Fitting an antibody to a Brachybacterium cupin

This site on a cupin from Brachybacterium poses a mixed chemical problem. Hydrophobic side chains lie close to charged residues and exposed backbone, so a binder has to cover greasy surface while finding partners for the polar groups it takes out of water.

The target sequence is: MVALTNVITLAIDRAREAADGHYTHHLVRTGPLQQTVIALREGVRFQEHDSQVPGTLYILRGAIRVDAAEPFVLQSGTLHEMPPHRRSFEAIQDTVMLLTAVPGPASVEGEDIVYVLPPA

The starting antibody Fv is: VH: QVQLVQSGAEVKKPGASVKVSCKASGYTFTDHNISWVRQAPGQGIEWMGWITTYNGNTNYAQKVQGRVTMTTDRSTSTAYMDLRSLRSDDTAVYYCARDGPFSIFDPDSYSALGVWGQGTTVTVSS VL: DVVMTQSPLSLPVTLGQPASISCRSSQSLEHNIGDNRLNWFQQRPGQSPRRLIYKVSNRDSGVPDRFSGSGSGTDFTLKISRVEAEDVGFYYCMQDALKPYTFGGGTKVEIK

Predicted complex (target, then binder):
Amino acid sequence: MVALTNVITLAIDRAREAADGHYTHHLVRTGPLQQTVIALREGVRFQEHDSQVPGTLYILRGAIRVDAAEPFVLQSGTLHEMPPHRRSFEAIQDTVMLLTAVPGPASVEGEDIVYVLPPA
Amino acid sequence: QVQLVQSGAEVKKPGASVKVSCKASGYTFTDHNISWVRQAPGQGIEWMGWITTYNGNTNYAQKVQGRVTMTTDRSTSTAYMDLRSLRSDDTAVYYCARDGPFSIFDPDSYSALGVWGQGTTVTVSS
Amino acid sequence: DVVMTQSPLSLPVTLGQPASISCRSSQSLEHNIGDNRLNWFQQRPGQSPRRLIYKVSNRDSGVPDRFSGSGSGTDFTLKISRVEAEDVGFYYCMQDALKPYTFGGGTKVEIK
């Protein structure tokens, strides 16, 4: 069991020191489920495009601006479902979020699931 | 094809300024940061800073802090590096290079300085 | 700043023979667990630097498989399995783990 409070503090400190302003820490990689803590220094921008990976961002601390027709902000305590199309995001504060994702979109019938990961 | 094309060589006197341009093509300009590096004759490579093309934020190396300004023009997909109060030891070849991008689902895809411009020779002499 | 120390400074090699260049950092380059931020660049005479390898061992597109990188923590190596005439030039390691980006002093590779 991992206390997220401890991970948040470490992750922010690591992101502040990193050359590119981000830090990732994989918490769970169990079968198709991935949970990753991601810290971003204020001003760091990221984008996702052509994503077939279902996922959510939960903002643990800070805030993220989402580029859309009308831009909006994800505040701490917000759960955001990742859109299936290209979006750009900017940390408007030092931010820590929990990414939950299910890479490998293929599933098969029955109790056995065969994971087919998307190309890298 | 991804390409960074820089402005031509410059000869300057001490105390002057130089502004080097870096025009990007073959990709979405605001998806990647631009770094500037320089290489004095017979010397190694020194990083000068980067600019975040999306929002204009800059990070300068301490050695040039106060004398350098990095800017972008999104409408022309062009980055600029303006170095002021030139000294003879600023004589170098100046390069722009493309960083990034960062993807949350694939953070390992990020890479620094993956595409370089052809270089711009700046000579500072009396 | 992270100090990057390369050795040797000059590396004369016989055509067709292997070459090995060492790079040592003053601090660990491991940022994420298992993710070492060490890169290798080639600069042929009169040309811009060209990235060969990023994150220790990943070859860039179009880089021949005779180039390989290895290492972790503070010690890294670039190997050329069989040196060709076109491999003449300078080689630099560079770290992008911590600000500012810093480069090694370079290794001149030349044919004996």
């Amino acid at each position: 069991m991992v206390a997220l409070t401890n991970v948040i503090t470490l992750a922010i400190d690591r992101a502040r020191e990193a050359a590119d302003g981000h830090y990732t820490h994989h918490l769970v990689r169990t079968g198709p489920l991935q949970q990753t803590v991601i810290a971003l220094r204020e001003g760091v921008r990221f984008q996702e495009h052509d994503s077939q990976v279902p996922g959510t961002l939960y903002i643990l601390r800070g805030a993220i601006r989402v580029d859309a027709a009308e831009p909006f902000v994800l505040q701490s305590g917000t759960l955001h479902e990742m859109p299936p199309h290209r979006r750009s995001f900017e940390a408007i504060q030092d931010t820590v979020m929990l990414l939950t994702a299910v890479p490998g979109p293929a599933s098969v019938e029955g109790e056995d699931i065969v994971y087919v990961l998307p190309p890298a | 094809q991804v390409q960074l094309v820089q402005s031509g060589a410059e000869v300057k006197k001490p105390g002057a300024s130089v502004k080097v341009s870096c025009k990007a093509s073959g990709y979405t300009f605001t998806d990647h940061n631009i770094s500037w590096v320089r290489q004095a004759p017979g010397q190694g490579i020194e990083w000068m800073g980067w600019i975040t093309t999306y929002n204009g934020n800059t990070n300068y190396a301490q050695k040039v802090q106060g004398r350098v300004t990095m800017t972008t023009d999104r409408s022309t997909s062009t980055a600029y590096m303006d170095l002021r109060s030139l000294r003879s030891d600023d004589t170098a070849v100046y390069y722009c290079a493309r960083d990034g991008p960062f993807s949350i689902f694939d953070p390992d895809s990020y890479s620094a300085l993956g595409v370089w411009g052809q270089g711009t020779t700046v000579t500072v002499s009396s | 700043d992270v100090v990057m120390t390369q050795s040797p400074l000059s590396l004369p090699v016989t055509l067709g023979q292997p070459a090995s260049i060492s790079c040592r950092s003053s601090q660990s380059l491991e940022h994420n667990i298992g993710d070492n931020r060490l890169n290798w660049f080639q600069q042929r005479p009169g040309q811009s630097p060209r990235r060969l390898i990023y994150k220790v061992s990943n070859r860039d597109s179009g880089v021949p498989d005779r180039f390989s990188g290895s290492g972790s923590g503070t010690d890294f190596t670039l190997k050329i399995s069989r040196v060709e005439a076109e491999d003449v030039g300078f080689y630099y390691c560079m770290q992008d783990a911590l600000k500012p980006y810093t480069f090694g002093g370079g290794t001149k590779v030349e044919i004996k």

Every structure and binding outcome here comes from computation rather than experiment. Numbering is sequential along each chain, with antibody residues marked heavy or light. Each round mutates the parent, meaning the best design so far.

In the starting model, heavy Phe102, Ile104 and Phe105 of CDR-H3 lie against the target's hydrophobic strand residues. CDR-H1 and CDR-H2 meet a polar patch around target Arg45, while the light chain sits along target Glu17 through Thr24.

Round 1. Carrying heavy Asp31 to Lys, the antibody is predicted to bind far worse than the parent. The aspartate, in CDR-H1, hydrogen bonds to target Gln47 and forms a salt bridge with target Arg86. The mutant cannot be placed reliably, but lysine plausibly turns that attraction into repulsion.

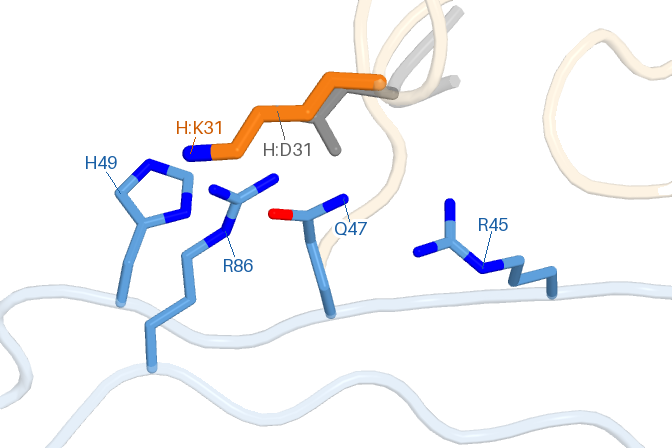
Heavy Asp31 to Lys is overlaid on the parent's pose, with the old side chain gray, the new one orange, and target Arg45, Gln47, His49 and Arg86 blue. Each close-up shows one of several predicted models, with close polar atoms joined by dashes; the discussion ignores those that don't recur across predictions.

Round 2. For heavy Thr52 to Asn, heavy Pro101 to Gly, light Lys99 to Leu and light Pro100 to Thr, the computed verdict is much weaker binding. Only light Lys99 has a steady contact beforehand, against target Ala19, and no trustworthy pose emerges afterward. Removing two prolines may loosen the CDR3 loops, though no single mutation can be blamed.

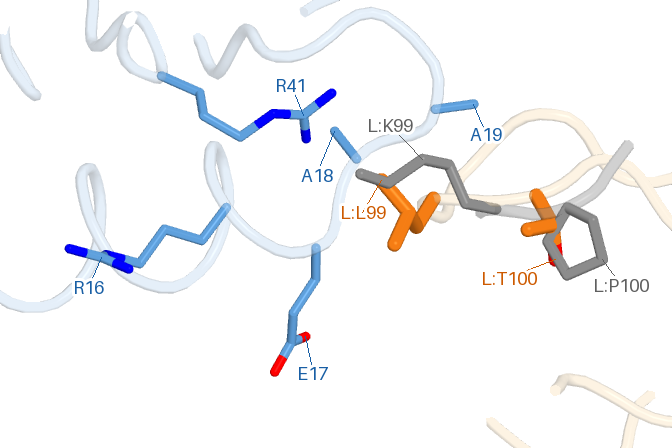
Light Lys99 to Leu and Pro100 to Thr appear with target Glu17, Ala19 and Arg41.

Round 3. Together, heavy Asp31 to Trp, Asn55 to Arg, Ser103 to Phe and Ile104 to Arg are expected to weaken the complex greatly. The new pose is uncertain. The set removes the acid facing target Arg86 and puts a charge where isoleucine nestles among target Ile38, Phe46, Met97 and Leu99. Either could be costly.

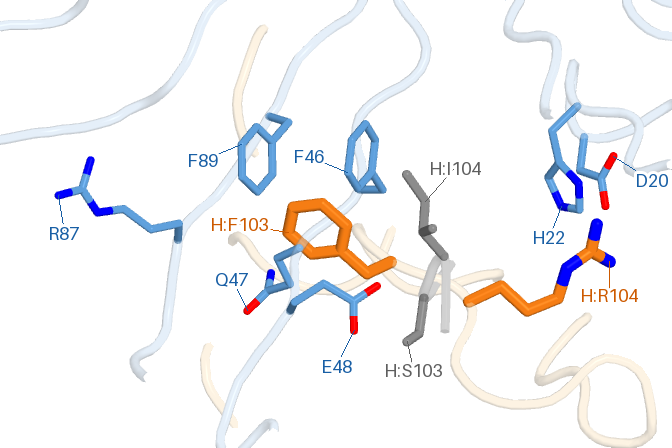
Heavy Ile104 to Arg and Ser103 to Phe are overlaid on the parent's pose beside target His22, Phe46, Gln47 and Glu48.

Round 4. With heavy Ile104 to Tyr alone, the modelled interface is likely far worse than the parent's. No dependable pose is found. The hydrophobic hollow around target Ile38 and Phe46 accommodates a branched aliphatic side chain, and may lack room for a ring with a polar tip.

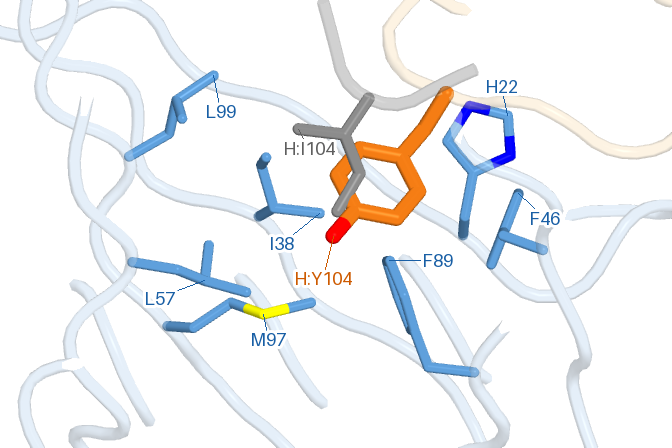
Heavy Ile104 to Tyr is shown among target Ile38, Phe46, Met97 and Leu99.

Round 5. Heavy Phe105 to Tyr brings essentially no predicted change from the parent. Either ring rests against target Glu48, Val53, Met82, Leu99 and Ala101, so the added hydroxyl seems tolerated without being useful. The starting design remains the parent.

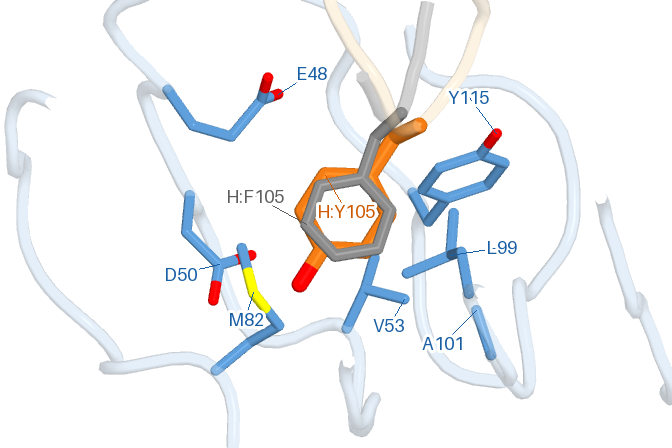
Heavy Phe105 to Tyr is shown with target Glu48, Val53, Met82 and Leu99.

Round 6. Carrying heavy Asn55 to Pro, the antibody is predicted to bind better than the parent. This CDR-H2 position gives up hydrogen bonds to target Glu90 and the Gly43 backbone, and simply leans on Glu90. Meanwhile heavy Asn57 takes over the Gly43 bond, the heavy Tyr54 backbone bonds to target Arg45, and heavy Trp50 bonds to the target Ala19 backbone. Proline may hold the loop in a shape that serves its neighbors. The mutation is kept.

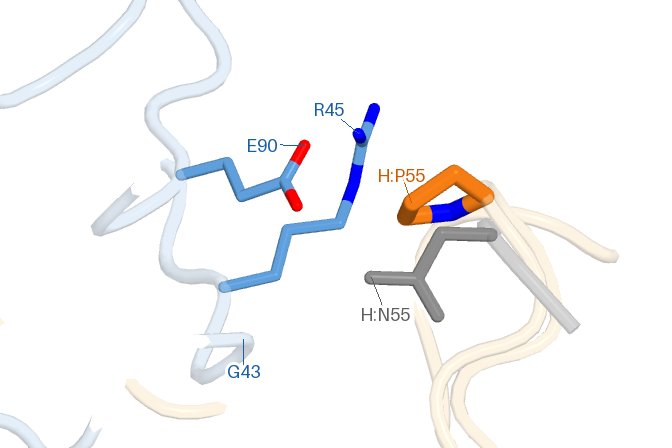
Heavy Asn55 to Pro appears beside target Gly43, Arg45 and Glu90.

Round 7. For heavy Pro55 to Ser, heavy Asn57 to Lys, heavy Pro107 to Thr and light Arg37 to Lys, the computed verdict is weaker binding. Heavy Ser55 hydrogen bonds to target Glu90, and heavy Lys57 trades bonds with target Gly43 and Glu90 for a salt bridge to Glu42. The other two positions keep their partners. Heavy Tyr54 loses its backbone bond to target Arg45, which fits a shaping role for heavy Pro55 without proving it.

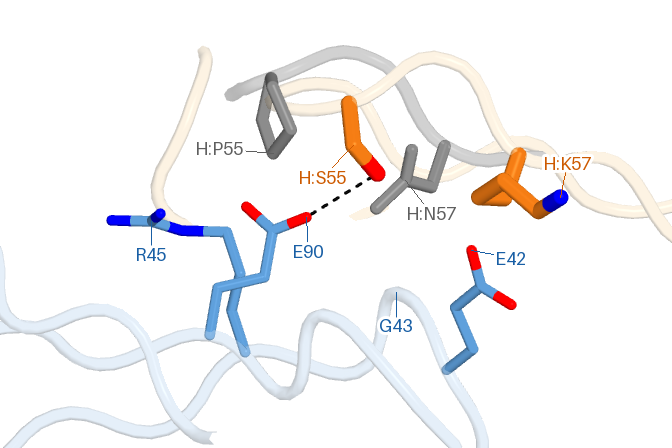
Heavy Asn57 to Lys and Pro55 to Ser are drawn with target Glu42, Gly43, Arg45 and Glu90.

Round 8. Light Asn32 to Met is expected to weaken the complex. The CDR-L1 asparagine touches target Thr24 and hydrogen bonds to its backbone. Methionine has no amide to offer and finds no lasting contact, which probably explains the loss.

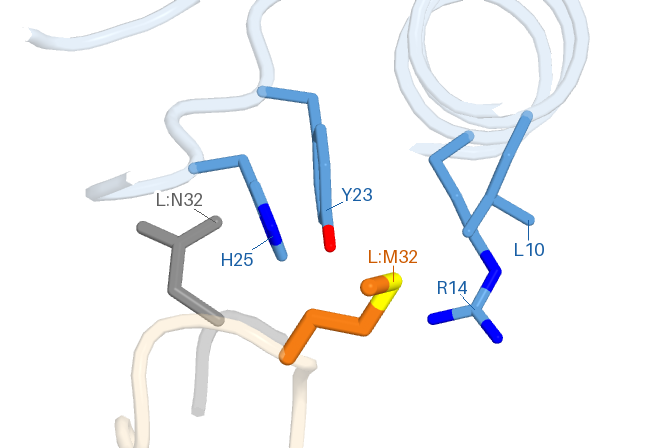
Light Asn32 to Met is shown near target Leu10, Arg14, Tyr23 and His25, with the parent overlaid on the new pose.

Round 9. With heavy Ser109 to Tyr, the modelled interface is likely better than the parent's. The small CDR-H3 serine has no steady partner, whereas tyrosine reaches target His49. Heavy Thr30, Thr52 and Pro101 also gain contacts with target Arg45, though some packing elsewhere is lost. The benefit may come from the ring itself or from this wider adjustment. This design becomes the parent.

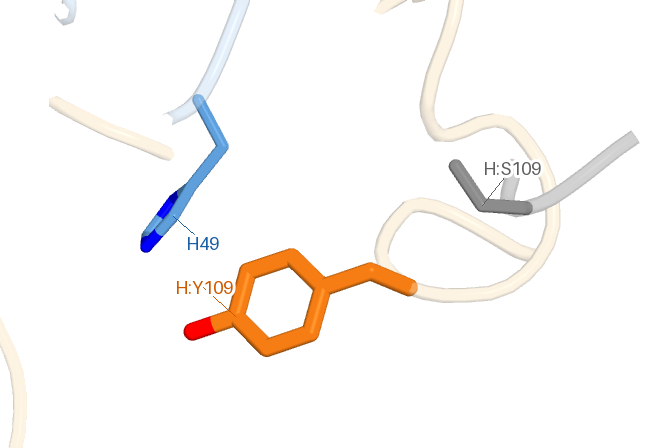
Heavy Ser109 to Tyr is shown beside target His49, with the parent overlaid on the new pose.

Round 10. Heavy Thr52 to Tyr, heavy Asp106 to Phe, light His31 to Gln and light Lys99 to Leu make a predicted improvement on the parent. Heavy Tyr52 keeps the contact with target Arg45. Heavy Phe106 replaces an acid that only grazes target Glu48 and His49 with a ring lying against His49, Ser51 and Tyr115. Light Gln31 exchanges hydrogen bonds to target Arg14 for bonds to Asp20 and His22. Light Leu99 rests on target Ala19 and removes a positive charge near target Arg41. Added packing and reduced repulsion could both help, but the credit cannot be divided. All four mutations carry forward.

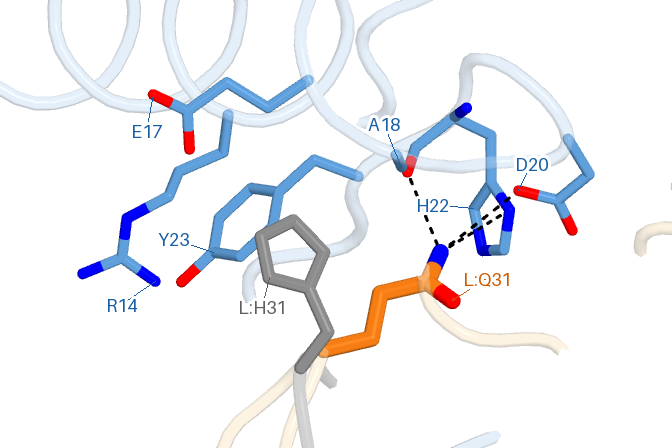
Light His31 to Gln appears with target Arg14, Ala18, Asp20 and His22.

Round 11. Carrying heavy Tyr109 back to Ser, the antibody is predicted to bind far worse than the parent. The pose shifts, the serine meets target Ile113 instead of His49, and heavy Asp31 loses contacts with target Gln47 and Arg86. The tyrosine appears to help set how the whole antibody sits.

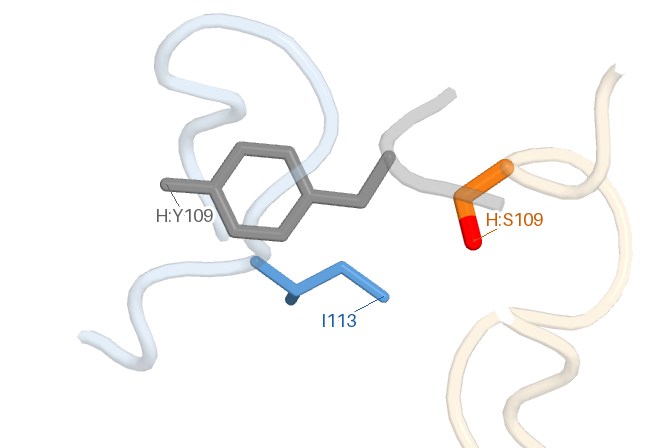
Heavy Tyr109 to Ser is shown near target Ile113, with the parent overlaid on the new pose.

Round 12. For heavy Phe105 to Asn, the computed verdict is much weaker binding. Asparagine gains hydrogen bonds to target Ser51 and the His49 backbone, but loses the packing against target Val53, Leu99 and Ile113 and the backbone pairing with Tyr115. New polar bonds seem a poor exchange for a ring covering hydrophobic surface.

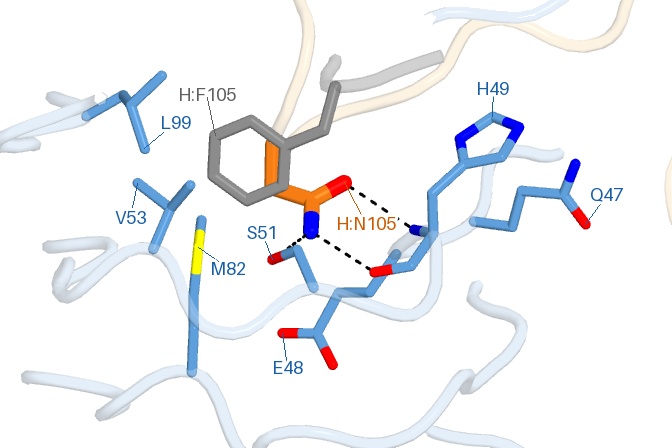
Heavy Phe105 to Asn is drawn among target His49, Ser51, Val53, Met82 and Leu99.

Round 13. Heavy Asp31 to Ser is expected to weaken the complex sharply. Serine only brushes target Gln47 and cannot form the salt bridge with Arg86, while heavy Phe102 and Ser103 lose their bonds to the target Gln47 backbone. Since a neutral residue suffers here as lysine does, the acid itself probably matters.

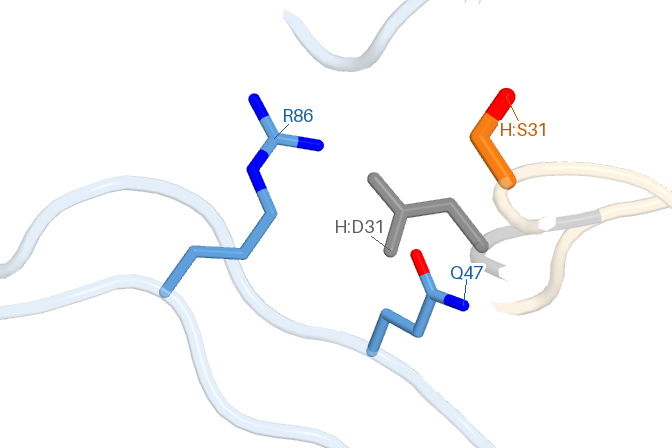
Heavy Asp31 to Ser appears beside target Gln47 and Arg86.

Round 14. With heavy Trp50 to Phe, heavy Phe105 to Asp, heavy Phe106 to Tyr and light Gly34 to Asn, the modelled interface is likely far worse than the parent's. There is no reliable pose to inspect. Heavy Asp105 is the leading suspect, since it would put a negative charge beside target Glu48 and the greasy Val53, Met82 and Leu99, but the other mutations may contribute.

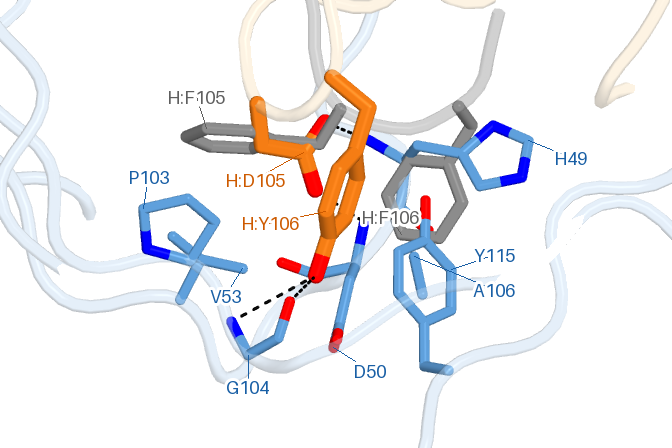
Heavy Phe105 to Asp and Phe106 to Tyr are shown with target His49, Asp50, Val53 and Tyr115.

Round 15. Light Asn32 to Trp is a predicted step back from the parent. Tryptophan still touches target Thr24 but loses the hydrogen bond to its backbone, and neighboring light Gln31 loses contacts with target Ala18 and His22. As with methionine, extra bulk seems unable to replace a small, well-placed amide.

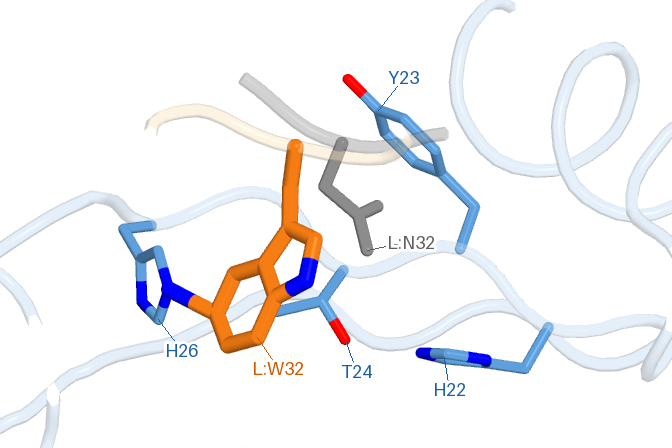
Light Asn32 to Trp is drawn with target His22, Tyr23, Thr24 and His26.

Round 16. Carrying heavy Trp50 to Tyr, the antibody is predicted to bind about as well as the parent. The CDR-H2 tryptophan hardly reaches target Ala19 and Asp20, while tyrosine hydrogen bonds to the Ala19 backbone. Heavy Tyr109 slips off target His49, so gains and losses may cancel. The parent keeps its tryptophan.

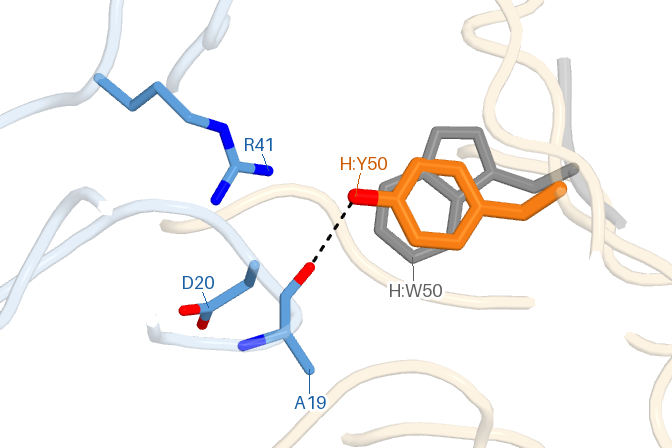
Heavy Trp50 to Tyr appears near target Ala19, Asp20 and Arg41.

Round 17. For heavy Tyr109 to Met, the computed verdict is much weaker binding. Methionine still lies against target His49, so that contact alone does not explain the result. As in round 11, the pose moves and heavy Asp31 loses contacts with target Gln47 and Arg86. A rigid ring may brace the interface in a way that a flexible chain cannot.

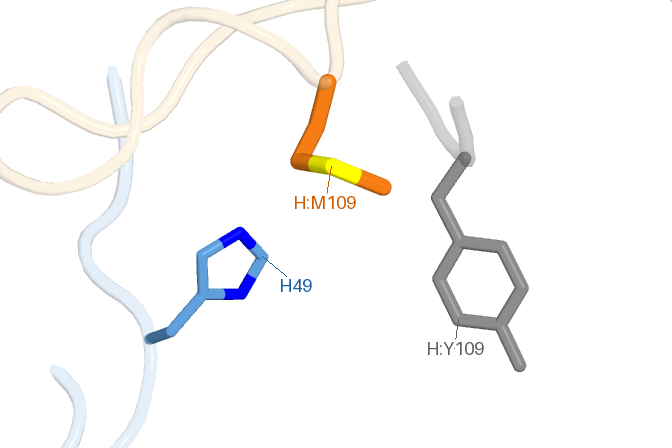
Heavy Tyr109 to Met is shown beside target His49, with the parent overlaid on the new pose.

The best design overall comes from round 10. It has a confidently modelled interface and is predicted to bind far better than the start. It carries heavy Thr52 to Tyr, Asn55 to Pro, Asp106 to Phe and Ser109 to Tyr, with light His31 to Gln and Lys99 to Leu.

Its sequence is: VH: QVQLVQSGAEVKKPGASVKVSCKASGYTFTDHNISWVRQAPGQGIEWMGWIYTYPGNTNYAQKVQGRVTMTTDRSTSTAYMDLRSLRSDDTAVYYCARDGPFSIFFPDYYSALGVWGQGTTVTVSS VL: DVVMTQSPLSLPVTLGQPASISCRSSQSLEQNIGDNRLNWFQQRPGQSPRRLIYKVSNRDSGVPDRFSGSGSGTDFTLKISRVEAEDVGFYYCMQDALLPYTFGGGTKVEIK

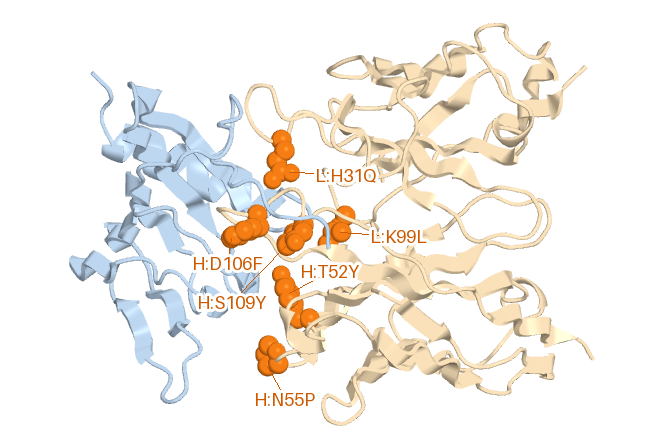
The whole final complex shows the target in pale blue, the antibody in pale orange, and side chains that differ from the start as orange spheres.

Against this target, the predictions favor a hydrophobic CDR-H3 tip. Heavy Phe102 and the branched Ile104 cover target Ile38 and Phe46, and an aromatic ring at heavy 105 covers target Val53, Met82 and Leu99. They also favor proline at heavy 55 and tyrosine at heavy 109, apparently for positioning as much as for direct contact.

Around that core, they favor specific polar partners: aspartate at heavy 31 for target Arg86 and Gln47, and asparagine at light 32 for the target Thr24 backbone. Heavy Tyr52 and Phe106 with light Gln31 and Leu99 are supported only as a group.

The predictions argue against removing the acid at heavy 31, putting tyrosine at heavy 104, placing a small polar residue at heavy 105, giving up the ring at heavy 109, or using a bulky hydrophobic residue at light 32. A new hydrogen bond or salt bridge is no guarantee of better predicted binding, so each needs weighing against the contacts it displaces.